Client: How does the starting design sit on its target?

Consultant: It is an antibody Fv against a Bacillaceae thioredoxin. All structures and binding outcomes here are computed predictions, not measurements.

Target: MIDLSKEDIARFISTEKTGLIYFYTPICGTCQMASKMLEVVAQLTPTIKIGKADLNYMPELAKQFEVISVPCLLIIKDGVIVEKVFAFHSVLFLQDKVNQHLL

Starting design: VH: QVQLQESGPGLVKPSETLSLTCTVSGGSVSSGSPYWGWIRQPPGKGLEWIGSINSRGTAYYNPSLKSRVTISVDTSKNQFSLKMNSMTAADTAVYYCARFRQMFRLLSSGPPAGFFDYWGQGTLVTVSS VL: QSALTQPPSVSGAPGQRVAISCTGSSANTDGLDDVHWYQQLPRTAPKLLIYGGSNRPSGVPDRFSGSQSGTSASLVITGLQPEDEADYFCQSLDKRLNAEVFGTGTKVTVL

Numbering is sequential along each chain. CDR-H3 places VH F104 in a hydrophobic pocket between the target's helices and strands, with VH L106 on the helices beside it. VH Y35 and N54 hydrogen-bond to target E66, while VL Y51 and N55 meet target D78.

Client: What happens with VH S33->N and M103->Y together?

Consultant: S33 grazes target I81 and K84, and M103 lies against target G79 and V80. Predicted binding is greatly reduced, and no reliable pose emerges. A rigid ring may fit that strand edge less well than flexible methionine, but either substitution could be responsible.

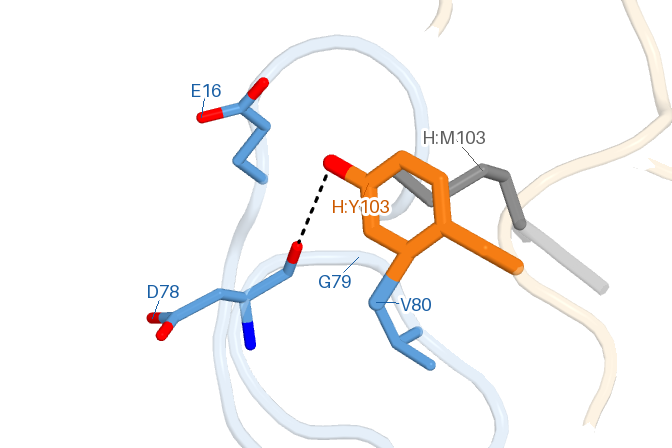
VH M103->Y near target D78, G79 and V80, with the old side chain gray, the new one orange and target residues blue. Each close-up shows one of several predicted models, with close polar atoms joined by dashes; a bond that most other predictions lack is treated as absent in the text.

Client: And VH Y35->F with F104->N?

Consultant: Y35 hydrogen-bonds to target E66. F104 contacts target I9, F12, I13, I21, F65, L74, I76 and I81, and its backbone bonds to that of G79. This pair greatly reduces predicted binding, leaving the pose uncertain. A polar amide in an oily pocket is a plausible cause, although the hydroxyl that reaches E66 disappears too.

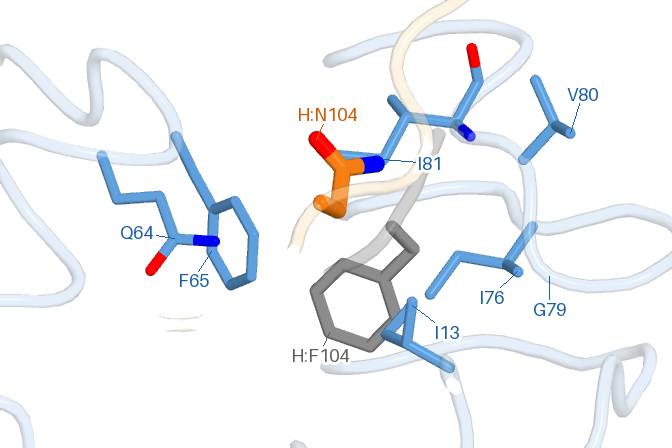
VH F104->N among target I13, F65, I76 and I81.

Client: What about VH L106->F?

Consultant: The leucine rests on target A10, I13, L61 and F65. Predicted binding is essentially unchanged, so the parent stays. Phenylalanine keeps only I13 and L61, and its broader face may make up for the lost contacts.

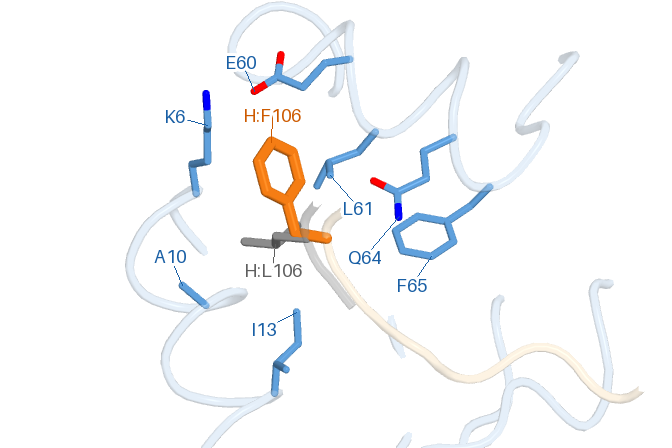
VH L106->F beside target A10, I13, L61 and F65.

Client: Suppose VH F104->Y comes with F115->Y?

Consultant: F104 occupies the pocket, and F115 leans on target V80. Predicted binding is sharply reduced, with no dependable pose. Each ring gains a hydroxyl, which is costly to bury without a partner, but this design cannot separate their effects.

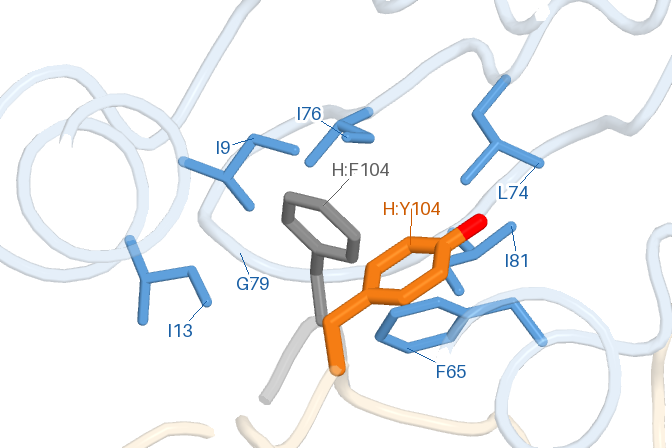
VH F104->Y overlaid on the parent's pose, near target I9, I13, F65 and L74.

Client: And VH F115->Y alone?

Consultant: Only the ring against target V80 changes. Again predicted binding is greatly reduced and the complex cannot be placed with confidence. The hydroxyl might crowd the interface or disturb the base of CDR-H3. Since this substitution suffices, the previous design says little about tyrosine at VH 104.

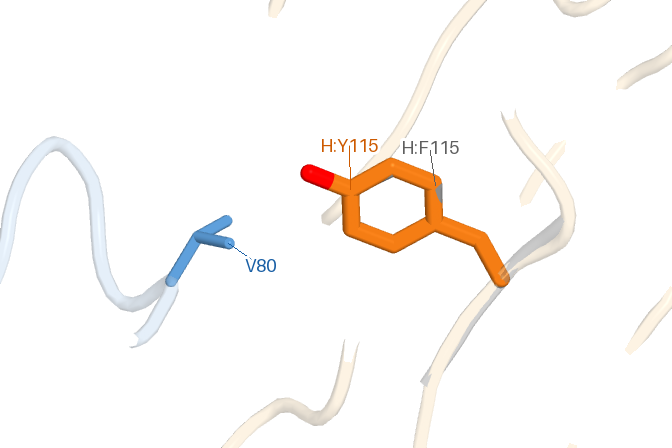
VH F115->Y overlaid on the parent's pose, beside target V80.

Client: What does VH R56->Y do?

Consultant: In CDR-H2, the arginine lies against target I68. Predicted binding is improved, and this design becomes the parent. Tyrosine keeps the I68 contact, while VL Y51 stops packing against target D78. An aromatic face probably covers isoleucine better than a flexible, charged side chain does.

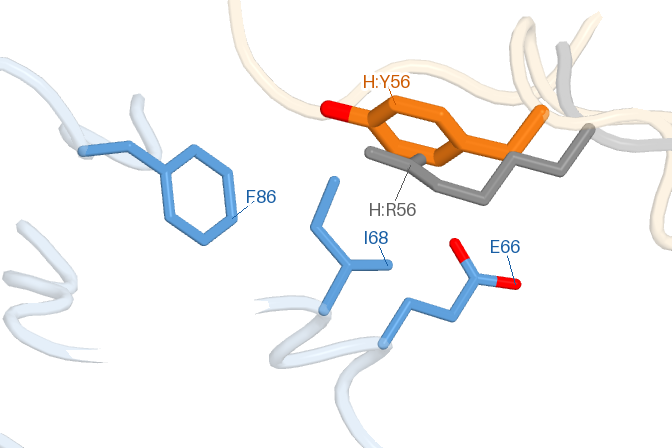
VH R56->Y near target E66, I68 and F86.

Client: How about VH G32->P with F104->L?

Consultant: G32 only brushes target E83 and K84, whereas F104 reaches deep into the pocket. Together they improve predicted binding, and both are carried forward. Proline packs against target K84 and F86. Leucine retains target F12, I13, F65, I76, I81 and the G79 backbone bond, but gives up I9, I21 and L74. VH S33 and Y35 also lose their packing on target K84 and E66, respectively. Proline may add useful surface, or leucine may fit more comfortably; neither can be credited alone.

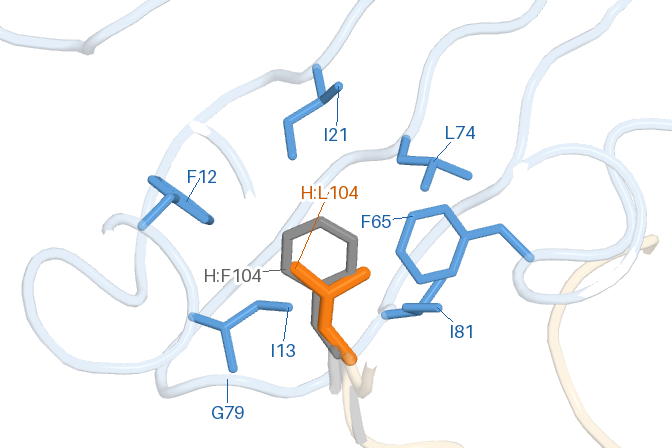
VH F104->L among target F12, I13, F65 and I81.

Client: What comes of VH N54->S?

Consultant: The asparagine hydrogen-bonds to target E66. With serine, predicted binding is improved, making this the new parent. The bond persists, and VH T58 now bonds to E66 as VH Y35 lets go. VH P32 gains a backbone hydrogen bond to target K84, and VH Q102 bonds to the backbone of target Q64, while VH L106 leaves target F65. The shorter side chain may let the loops settle better around the glutamate.

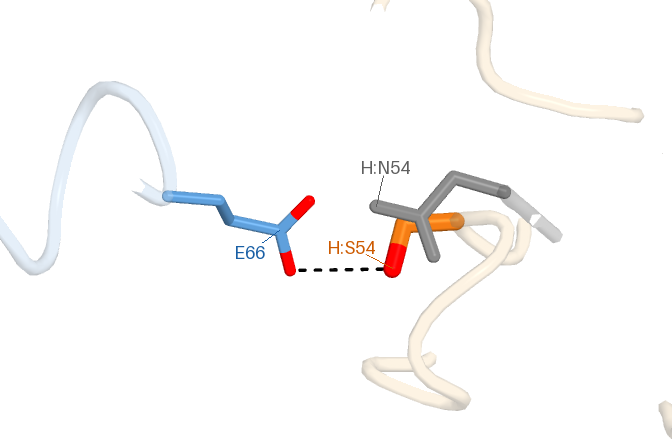
VH N54->S beside target E66.

Client: And VH L104->I?

Consultant: Leucine contacts target F12, I13, F65, I76 and I81. The swap leaves predicted binding about unchanged, and leucine stays. Isoleucine loses F12, adds packing on target G79 and keeps the backbone bond there. The pocket seems to accept either branching pattern.

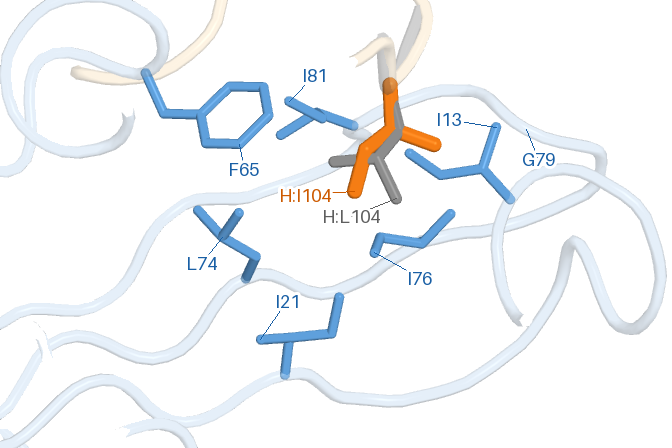
VH L104->I among target I13, F65, I76, G79 and I81.

Client: What about VH P32->Y plus Q102->M?

Consultant: P32 packs on target K84 and F86, with a backbone bond to K84. Q102 bonds to the target's backbone at Q64 and I81, and also rests on I81. Here predicted binding is reduced, so neither is kept. Tyrosine touches only F86. Methionine keeps the I81 contacts and adds target F65, but loses the Q64 bond. The missing hydrogen bonds may outweigh the added nonpolar contact, though either substitution could be the cause.

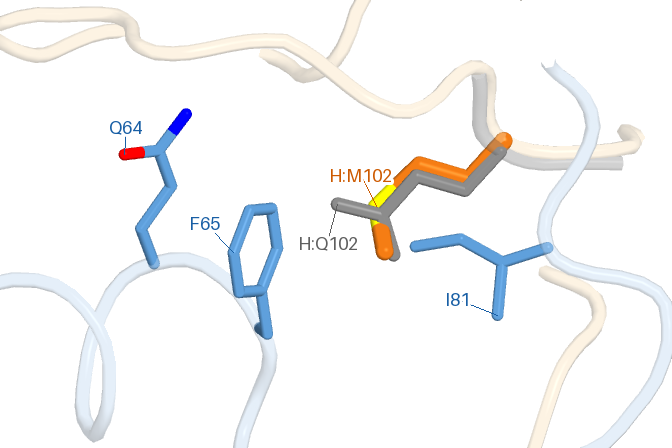
VH Q102->M near target Q64, F65 and I81.

Client: How does VH L104->G fare?

Consultant: This is the leucine in the pocket by target I13, F65 and I81. Predicted binding is drastically reduced, and no trustworthy pose remains. Glycine presumably leaves the pocket empty and loosens the loop that pairs with target G79.

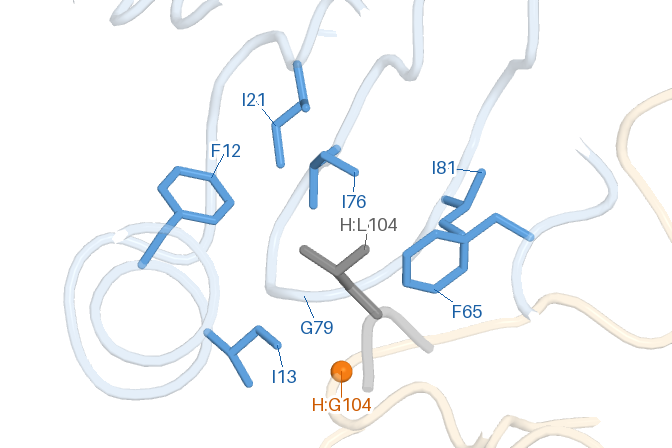
VH L104->G overlaid on the parent's pose, among target F12, I13, F65 and I81.

Client: And VH L106->Y with VL N55->I?

Consultant: In this parent, L106 touches target K6, A10, I13 and L61, and N55 lies against target D78. The combination reduces predicted binding and is dropped. Tyrosine loses K6 but hydrogen-bonds to target E60. Isoleucine still meets D78, while VL Y51 loses its hydrogen bond there. A nonpolar neighbor may suit the aspartate poorly, but the tyrosine could also be responsible.

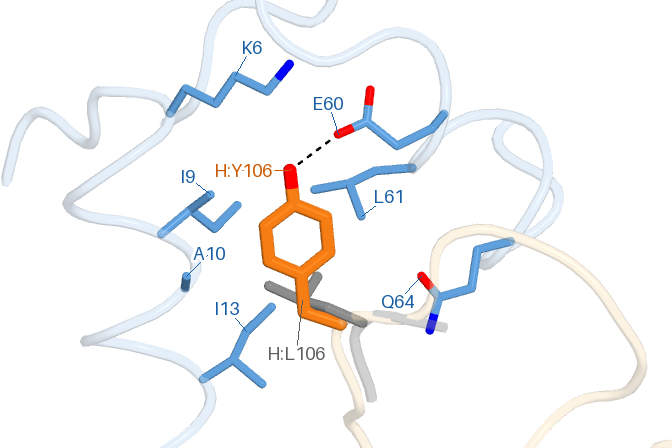
VH L106->Y beside target A10, I13, E60 and L61.

Client: What does VH P32->L do?

Consultant: Proline sits against target K84 and F86. Predicted binding is practically unchanged, and the parent stands. Leucine keeps both contacts and the backbone bond to K84, suggesting that proline's ring is not essential. VL Y51 again loses its bond to target D78, so that loss alone probably does not explain the previous result.

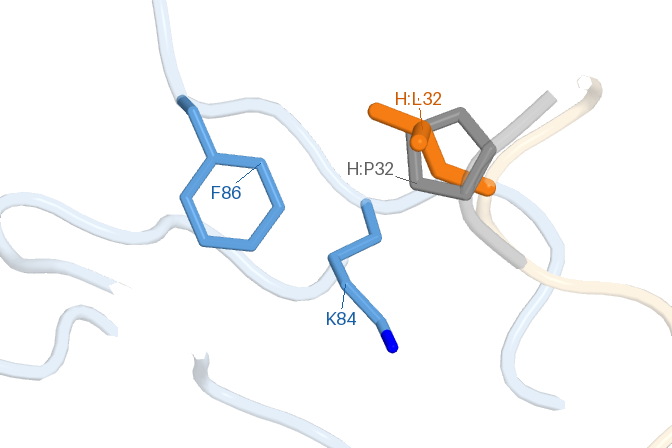
VH P32->L against target K84 and F86.

Client: How about VH R105->V?

Consultant: The arginine makes only glancing contact with target I13, Q64 and F65. Valine leaves predicted binding largely unchanged and is not adopted. Its backbone hydrogen-bonds to Q64, and VH L106 regains F65. The side chain here apparently contributes little.

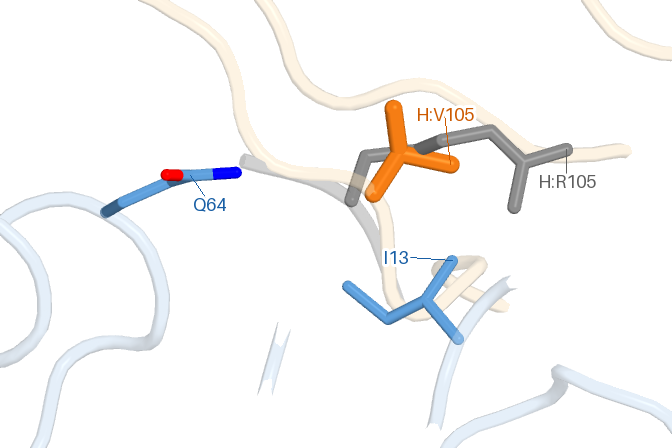
VH R105->V near target I13 and Q64.

Client: And VH Y35->R?

Consultant: By now the tyrosine scarcely reaches target E66. Predicted binding is effectively unchanged, so it stays. Arginine forms a salt bridge with E66, but VH S54 and T58 already serve that glutamate in the parent, and stripping water from the charges may offset any gain.

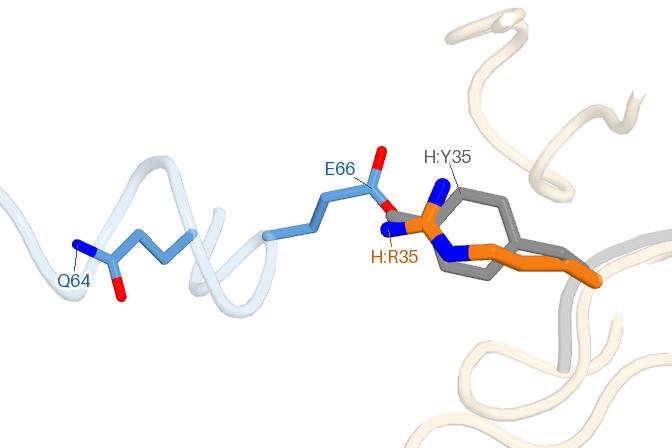
VH Y35->R near target Q64 and E66.

Client: Which design is best overall?

Consultant: The one carrying VH G32->P, N54->S, R56->Y and F104->L, with VL unaltered. Its predicted binding is greatly improved over the start, and its interface is modelled with confidence.

Final design: VH: QVQLQESGPGLVKPSETLSLTCTVSGGSVSSPSPYWGWIRQPPGKGLEWIGSISSYGTAYYNPSLKSRVTISVDTSKNQFSLKMNSMTAADTAVYYCARFRQMLRLLSSGPPAGFFDYWGQGTLVTVSS VL: QSALTQPPSVSGAPGQRVAISCTGSSANTDGLDDVHWYQQLPRTAPKLLIYGGSNRPSGVPDRFSGSQSGTSASLVITGLQPEDEADYFCQSLDKRLNAEVFGTGTKVTVL

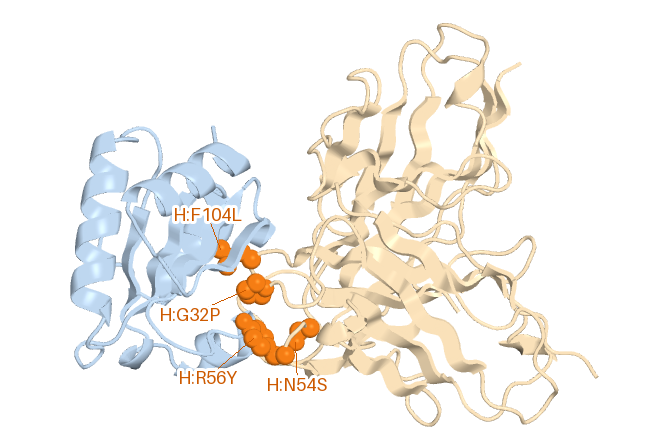
The whole final complex, with the target pale blue, the binder pale orange and side chains that differ from the start as orange spheres.

Client: So what does this target want from a binder?

Consultant: The predictions favor a hydrophobic side chain at VH 104, with leucine or isoleucine serving equally in the pocket around target I13, F65, I76 and I81. The best design braces it with backbone bonds to target G79 and I81, VH Q102 reaching target Q64, and VH L106 on the neighboring helices. At the edges, they favor small hydroxyl donors at VH 54 and 58 for target E66, tyrosine at VH 56 over target I68, and proline or leucine at VH 32 against target K84 and F86.

They argue against emptying the pocket or adding a hydroxyl to VH F115, which lies against target V80. Paired substitutions suggest, less firmly, avoiding a polar residue at VH 104 and keeping VH M103, VH Q102 and VL N55. An extra salt bridge or hydrogen bond does not by itself improve predicted binding.